Target, the LysR family tcuABC transcriptional regulator from Pseudomonadota (the chain shown may be one domain of it): MELRQLRYFVKIIEHGSLGRAALELEVGVSALSQQIAKLESELCTRLLNRSSMGGTPTSAGMAFLHHAQLSLR
Starting binder, a nanobody: QVQLVESGGGLVQPGGSLRLSCAASGFSSDPDAMGWYRQAPGKQRELVARFIYLGSPKYADSVKGRFTISGDNAKNTVYLQMNSLKPEDTAVYYCNARLYPILIGSEAEHYWGQGTQVTVSS

Folding the sequences together gives this model.
């Protein structure tokens, strides 16, 4: 897991949209999506809901973020 | 301590080339983007080129086709290859790093080097 992937996840949640996060980060939507999928594979869980524009976190996603933020303090 | 160290500036004739380097150290995690800005005397600092980890590089219109930015992700280093240099390119060139915090709603953080002089003169 790279900390850059966590920052990408934060921006997706903030915007509620993969597309809008990609615009701010100046990356392609496909590249951003692939980084999140890689993070989900490493954690063996879904971090984002499938039914959203790809920007709504699962409860596991929010728990992961909170835990990661505490670990980096 | 966060540190950006530029190198490669100097004096060159019109039509010449220079290669700038910027090495970043002291970050707790890799920046999201690194790039180059420049400032000529009496002018505002302007973006020259930005290297984005997973994205396409961005360039000012005035340098497109002449300058190429590239990065070495393993070393947190960015390079600016400057070809076909013109007197108008004379400026102090500053390295910049952009890093987004892991806090929802946070603004990007920007870090700057001390600058390296590029002079294009006959």

Residues are numbered sequentially along each chain as shown, not by an antibody scheme. Regulators of the LysR family typically grip DNA through a helix-turn-helix domain near the N-terminus. The site lay on helices and one short loop of the target. It mixed charge with grease: the basic residues Arg4, Arg7 and Lys11 sat close to the acidic Glu14, Glu24 and Glu26, with Leu3, Leu6, Tyr8, Val27, Leu65 and Leu72 supplying nonpolar surface.

The nanobody met this site with all three of its variable loops. In CDR1, Asp30 and Asp32 formed salt bridges with target Arg4 and Arg7. CDR2 faced Glu26, Arg4 and a nonpolar patch around Tyr8, while CDR3 lay along the helices. Nothing here was measured: the structures are models, and each verdict on binding is a computed one, drawn from how a structure prediction model rated the interface. Every mutant below was built on the incumbent, the best design up to that point, and judged against it.

The first mutant carried two mutations, leucine 54 to phenylalanine in CDR2 and glycine 105 to leucine in CDR3. Leu54 had rested against target Tyr8, Val27 and Gln35; Gly105 had offered only a backbone hydrogen bond to Glu14. Together the changes were predicted to destabilize the complex, and the incumbent was kept. Phe54 still met Tyr8 and Gln35 but exchanged Val27 for Arg4, while Leu105 kept the backbone bond and added side-chain contact with Glu14. A nonpolar leucine probably gains little beside a charged glutamate, though the pair cannot be separated.

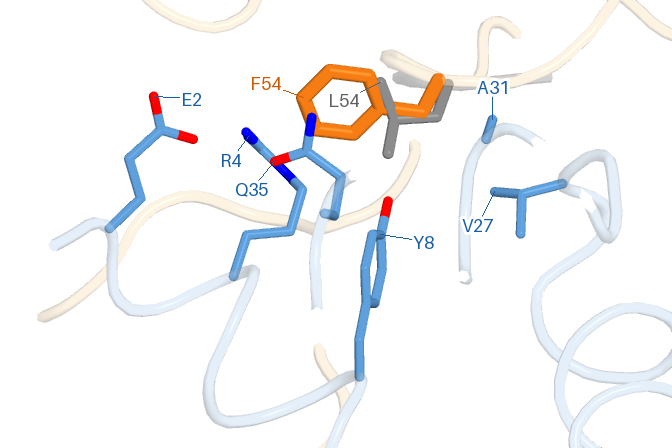
Leucine 54 to phenylalanine, with the old side chain in gray, the new one in orange and target residues including Tyr8, Val27 and Gln35 in blue. Dashes in these pictures mark polar contacts in a single prediction; the description keeps to bonds found in a majority of the models.

Next came proline 31 to isoleucine in CDR1 with isoleucine 52 to phenylalanine in CDR2. Pro31 had only grazed Arg4 and Arg7, whereas Ile52 had lain against Glu26. This mutant was predicted to destabilize the complex severely, so the incumbent stood. The model could not place it reliably, which leaves no new contacts to read. The bulkier phenylalanine may have crowded the Glu26 loop, but the proline change could equally be responsible.

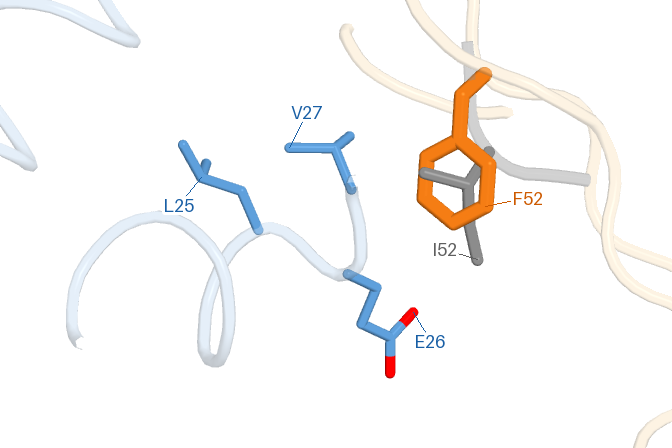
Isoleucine 52 to phenylalanine, beside target residues Leu25, Glu26 and Val27.

Another mutant returned to the first pair of positions, with leucine 54 to isoleucine and glycine 105 to tyrosine. The starting contacts were those already described: Tyr8, Val27 and Gln35 for Leu54, and a backbone bond to Glu14 for Gly105. The predicted stability of the complex hardly moved, and the incumbent was retained. Ile54 kept all three of its neighbors, as might be expected of a side chain so like leucine in size and greasiness. Tyr105 kept the backbone bond and leaned on Glu14, and Lys58 gained a salt bridge with Glu26. These extra contacts brought no predicted benefit.

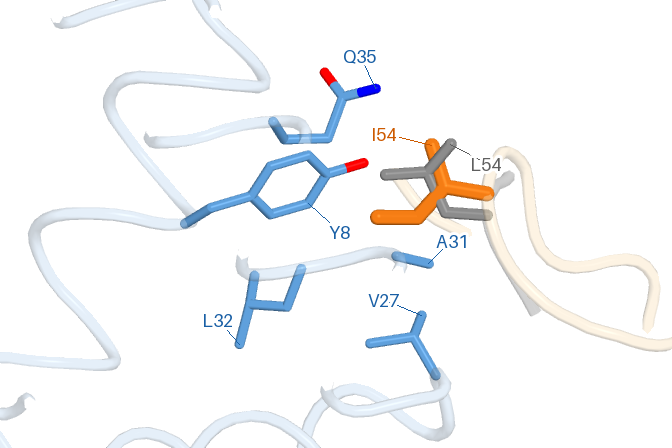
Leucine 54 to isoleucine, facing target residues Tyr8, Val27 and Gln35.

The following mutant joined serine 28 to glutamine in CDR1 with tyrosine 100 to isoleucine in CDR3. Ser28 had made slight contact with Leu3. Tyr100 had done far more: it touched Lys11, Glu24 and Leu25, hydrogen-bonded to Glu24, and gave a backbone hydrogen bond to Arg7. The pair was predicted to destabilize the complex strongly, and it was not carried forward. No dependable placement emerged. Isoleucine has neither an aromatic ring nor a hydroxyl, so the loss of Tyr100 is a plausible cause, although Gln28 was present too.

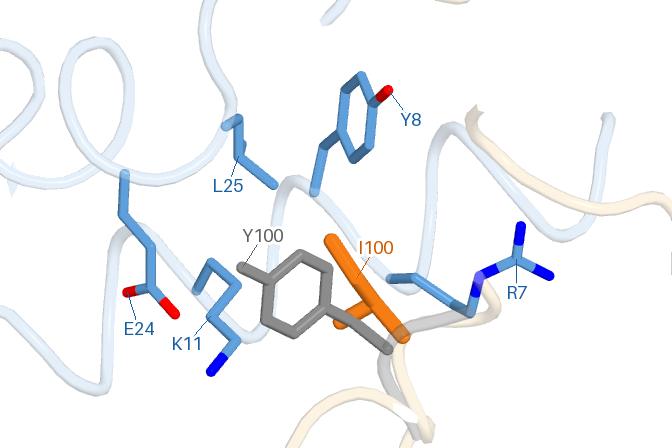
Tyrosine 100 to isoleucine, near target residues Lys11, Glu24 and Leu25.

A single mutation came next, aspartate 32 to alanine in CDR1. Asp32 had formed a salt bridge with target Arg7. Its replacement was predicted to be strongly destabilizing, and the incumbent remained. The model gave no trustworthy arrangement for the mutant. Since nothing else had changed, the result points to Asp32 itself: alanine carries no charge with which to answer the arginine.

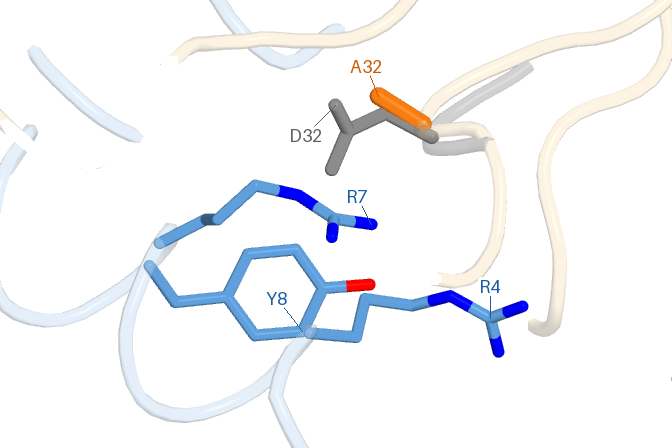
Aspartate 32 to alanine, laid onto the incumbent's pose beside target residues Arg4 and Arg7.

Two CDR1 mutations were then combined, serine 29 to phenylalanine and proline 31 to asparagine. Ser29 had touched Leu3 and hydrogen-bonded to Arg7, while Pro31 had made only marginal contact with Arg4 and Arg7. The complex was predicted to be greatly destabilized, and the incumbent was kept. Again the modelled position was too uncertain to interpret. Phenylalanine is much larger than serine and cannot replace its side-chain hydrogen bond, which may have contributed, but Asn31 cannot be cleared.

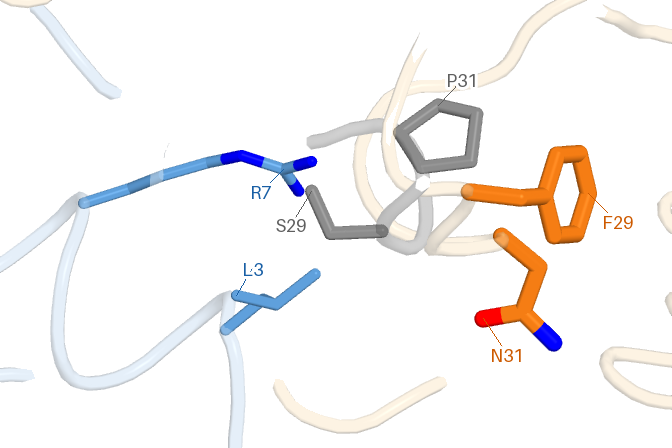
Serine 29 to phenylalanine and proline 31 to asparagine, close to target residues Leu3 and Arg7.

The next mutant paired leucine 54 to arginine in CDR2 with leucine 99 to alanine in CDR3. Leu54 had occupied the patch formed by Tyr8, Val27 and Gln35, and Leu99 had lain against Arg7. A large predicted destabilization followed, leaving the incumbent in place. No reliable contacts could be assigned. A charged arginine suits a largely nonpolar patch poorly, and alanine offers Arg7 less surface; either change, or both, might account for the loss.

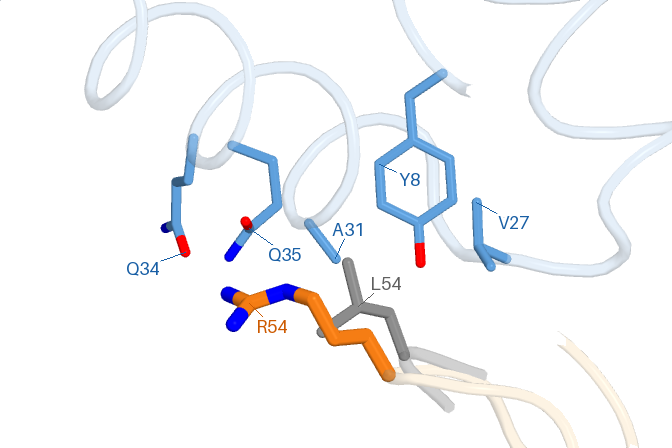
Leucine 54 to arginine, laid onto the incumbent's pose among target residues Tyr8, Val27 and Gln35.

Tyrosine 100 to tryptophan was tested alone. As before, the tyrosine touched Lys11, Glu24 and Leu25, with a hydrogen bond to Glu24 and a backbone bond to Arg7. The mutant was predicted to be about as stable as the incumbent, which was therefore not replaced. Trp100 preserved the backbone bond and the three side-chain neighbors and also reached Arg7, but it lost the hydrogen bond to Glu24. The wider aromatic surface may have offset that loss.

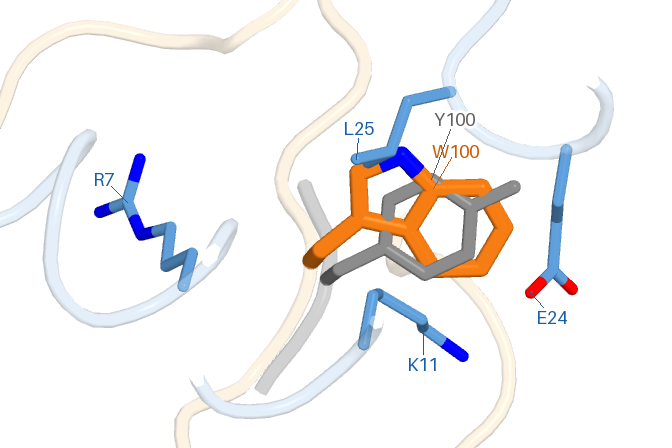
Tyrosine 100 to tryptophan, amid target residues Arg7, Lys11, Glu24 and Leu25.

In CDR2, lysine 58 to arginine was also tried by itself. Lys58 had rested against Glu26. The swap was predicted to make next to no difference to the complex, and the incumbent stayed. Arg58 formed a salt bridge with Glu26, yet the two side chains carry the same positive charge, so a similar result is unsurprising.

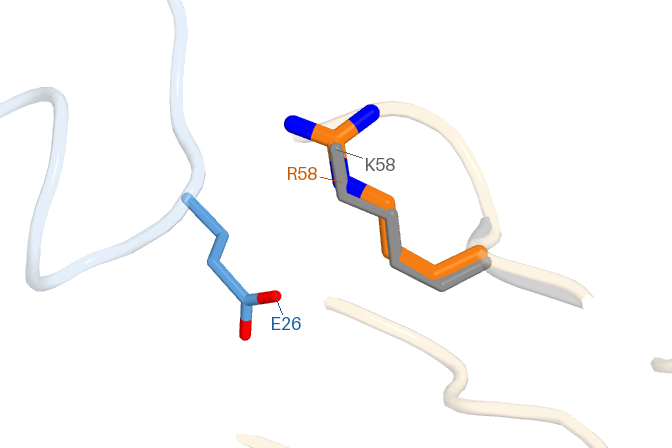
Lysine 58 to arginine, opposite target residue Glu26.

A further mutant combined aspartate 32 to serine with arginine 98 to tyrosine. Asp32 held its salt bridge with Arg7; Arg98, in CDR3, paired with Glu26 and hydrogen-bonded to the backbone of Leu25. The double mutant was predicted to destabilize the complex severely and was set aside. Its placement was unreliable. Both mutations removed a charge that had faced an opposite one, and the earlier alanine result makes the loss of Asp32 a likely contributor; the share due to Tyr98 remains unknown.

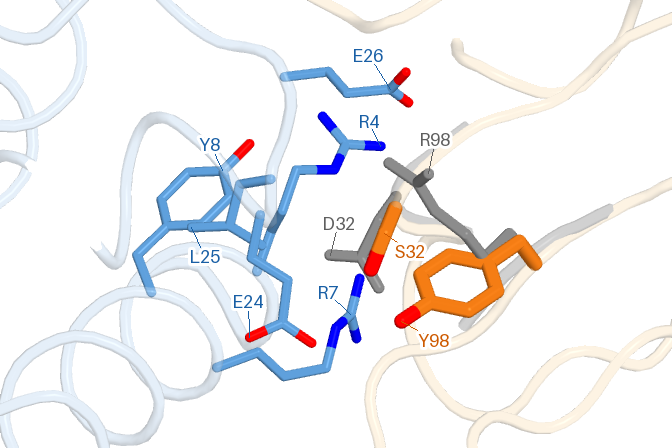
Aspartate 32 to serine and arginine 98 to tyrosine, laid onto the incumbent's pose near target residues Arg7, Leu25 and Glu26.

Two neighbors in CDR3 were changed together: leucine 99 to glutamine and proline 101 to glycine. Leu99 had lain against Arg7, and Pro101 had just brushed Val10. The mutant was predicted to stabilize the complex and became the new incumbent. Gln99 still covered Arg7, and Gly101 made faint contact with Arg7 and Val10. Between them, Tyr100 now touched Arg7 as well, and its hydrogen bond moved from the side chain of Glu24 to that residue's backbone. A polar glutamine may suit a charged arginine better than leucine does, but the glycine might have contributed as much.

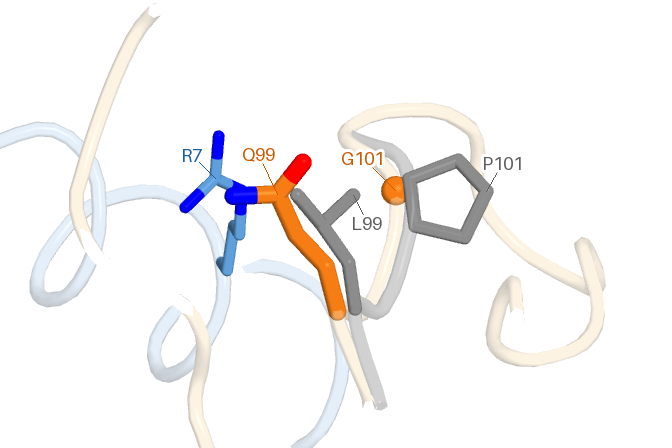
Leucine 99 to glutamine and proline 101 to glycine, over target residue Arg7.

On this new background, glycine 105 to isoleucine was made alone. Gly105 had still been giving its backbone hydrogen bond to Glu14. The mutation was predicted to destabilize the complex strongly, so the incumbent with Gln99 and Gly101 was kept. Ile105 scarcely met Glu14, and the backbone bond was gone. Contacts elsewhere shifted too: Arg50 drew away from Glu26 and Tyr100 from Arg7, though Tyr100 regained a hydrogen bond to the Glu24 side chain. The bulk of isoleucine may have disturbed the loop.

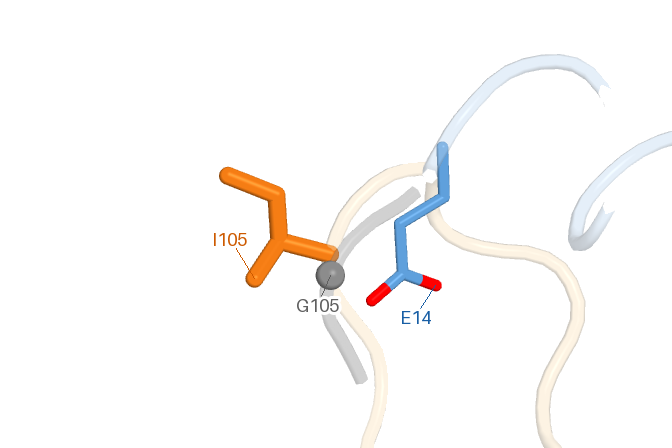
Glycine 105 to isoleucine, next to target residue Glu14.

Arginine 98 to lysine followed, also alone. Arg98 had a salt bridge with Glu26 and a hydrogen bond to the backbone of Leu25. The mutant was predicted to stabilize the complex and took over as incumbent. Lys98 itself made only slight contact with Glu26. Elsewhere, Asp32 gained a salt bridge with Arg4, while Asp30 lost its own; Lys58 let go of Glu26, and Tyr100 gave up its backbone bond to Arg7. More contacts were lost than gained, so the contacts do not explain the improvement.

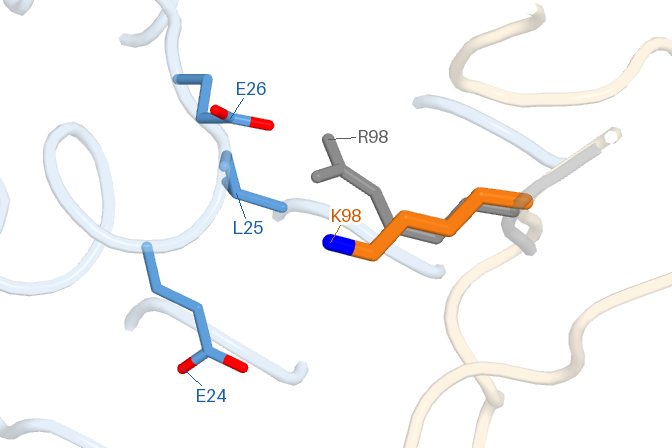
Arginine 98 to lysine, around target residues Leu25 and Glu26.

Leucine 103 to arginine, again in CDR3, was the next mutation. Leu103 had made only glancing contact with Val10 and Gln69. The complex was predicted to be neither stabilized nor destabilized to any clear degree, and the incumbent was retained. Arg103 touched the same residues lightly, along with Arg73, while Ile102 and Ile104 picked up contacts with Gln69 and Ile13. With so little contact before or after, a small effect is reasonable.

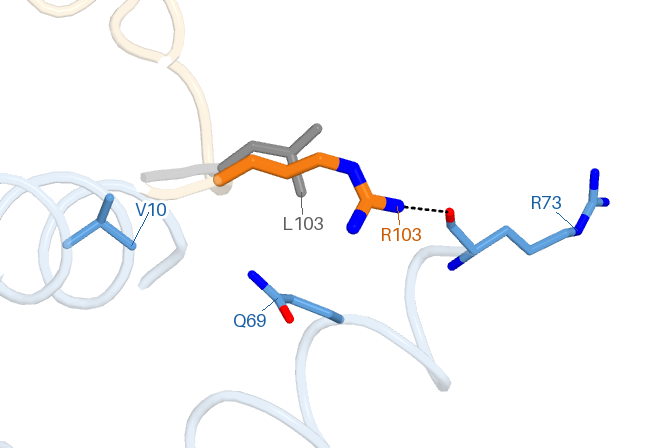
Leucine 103 to arginine, at the edge formed by target residues Val10, Gln69 and Arg73.

Position 105 was then revisited with glycine 105 to tryptophan. The glycine's contribution was still its backbone hydrogen bond to Glu14. The mutant was predicted to be severely destabilizing, and the incumbent was unchanged. No reliable placement was obtained. Tryptophan is the largest side chain and glycine has none, so crowding is the simplest inference.

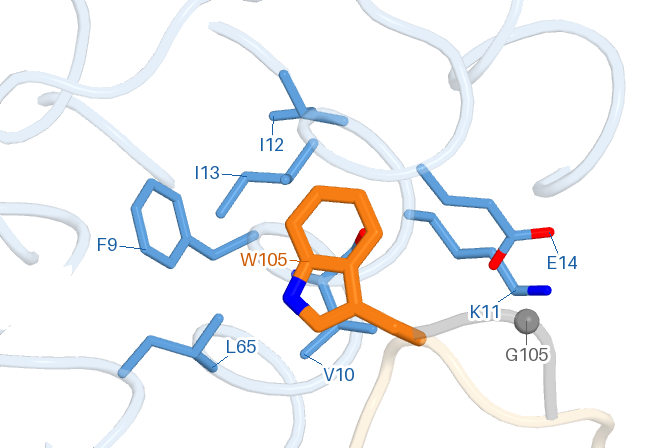
Glycine 105 to tryptophan, laid onto the incumbent's pose near target residues Glu14 and Leu65.

Another double mutant joined tyrosine 53 to histidine in CDR2 with isoleucine 102 to tyrosine in CDR3. Tyr53 had lain against Arg4; Ile102 had touched Leu6 and Leu72 and given a backbone hydrogen bond to Gln69. The pair was predicted to stabilize the complex and was adopted as incumbent. His53 kept Arg4 and added a hydrogen bond to it. Tyr102 retained its earlier contacts, spread to Leu3 and Arg7, and hydrogen-bonded to Arg7, while Ile104 reached Ile13. Tyrosine can offer both a ring to leucines and a hydroxyl to a charged neighbor, which fits this mixed surface, but the histidine's share is unresolved.

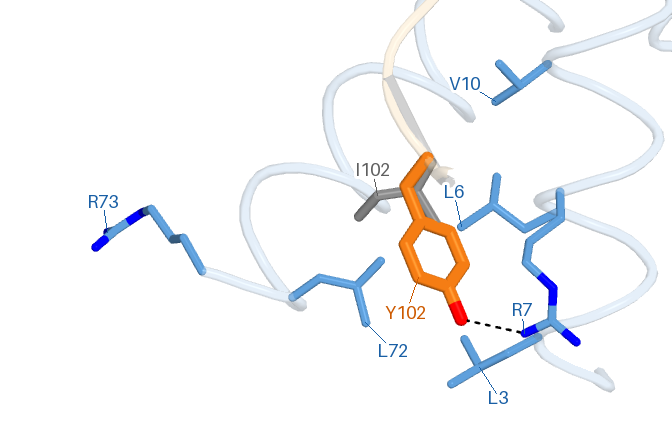
Isoleucine 102 to tyrosine, among target residues Leu3, Leu6, Arg7 and Leu72.

That mutant was the best design overall. It differed from the start by histidine 53, lysine 98, glutamine 99, glycine 101 and tyrosine 102, and was predicted to form a far more stable complex, with an interface the model placed confidently.

Final binder: QVQLVESGGGLVQPGGSLRLSCAASGFSSDPDAMGWYRQAPGKQRELVARFIHLGSPKYADSVKGRFTISGDNAKNTVYLQMNSLKPEDTAVYYCNAKQYGYLIGSEAEHYWGQGTQVTVSS

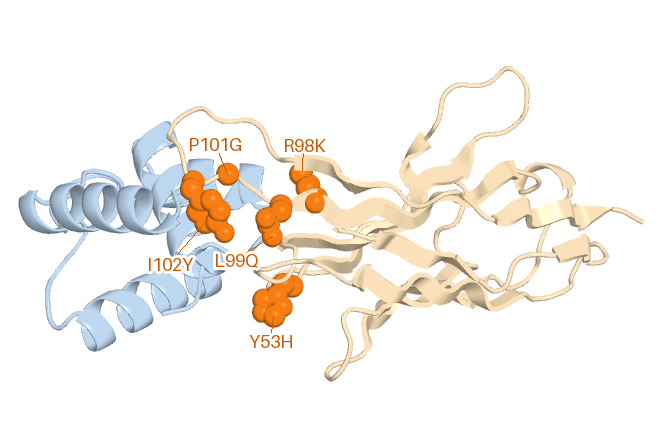
The whole final complex, with the target in pale blue, the binder in pale orange and the mutated side chains as orange spheres.

For this target, the predictions favor a binder that answers the basic pair Arg4 and Arg7 with acid from CDR1. Aspartate at position 32 has the clearest support, since alanine alone was predicted to be very costly. Position 100 favors a large aromatic: tyrosine and tryptophan were predicted to be nearly equivalent, while isoleucine fared badly in company with another change. Position 102 appears to welcome tyrosine, which can meet the leucines and Arg7 together, though it arrived alongside histidine 53.

Position 54 seems to want a mid-sized nonpolar side chain against Tyr8 and Gln35. Leucine and isoleucine looked interchangeable there; phenylalanine and arginine appeared only in weaker pairs. Glycine is the safest choice at 105, where isoleucine and tryptophan were each predicted to be harmful alone. Tyrosine was tolerated there beside isoleucine 54, so size cannot be the whole story.

Toward Glu26, a positive charge at 58 may be either lysine or arginine, while lysine was preferred at 98 for reasons the contacts leave open. Glutamine 99 with glycine 101 was favorable as a pair. The predictions advise against removing Asp32 or adding bulk at 105, and they urge caution with changes at 28, 29, 31 and 52, which were tested only in damaging combinations. More contacts did not always mean a better predicted complex.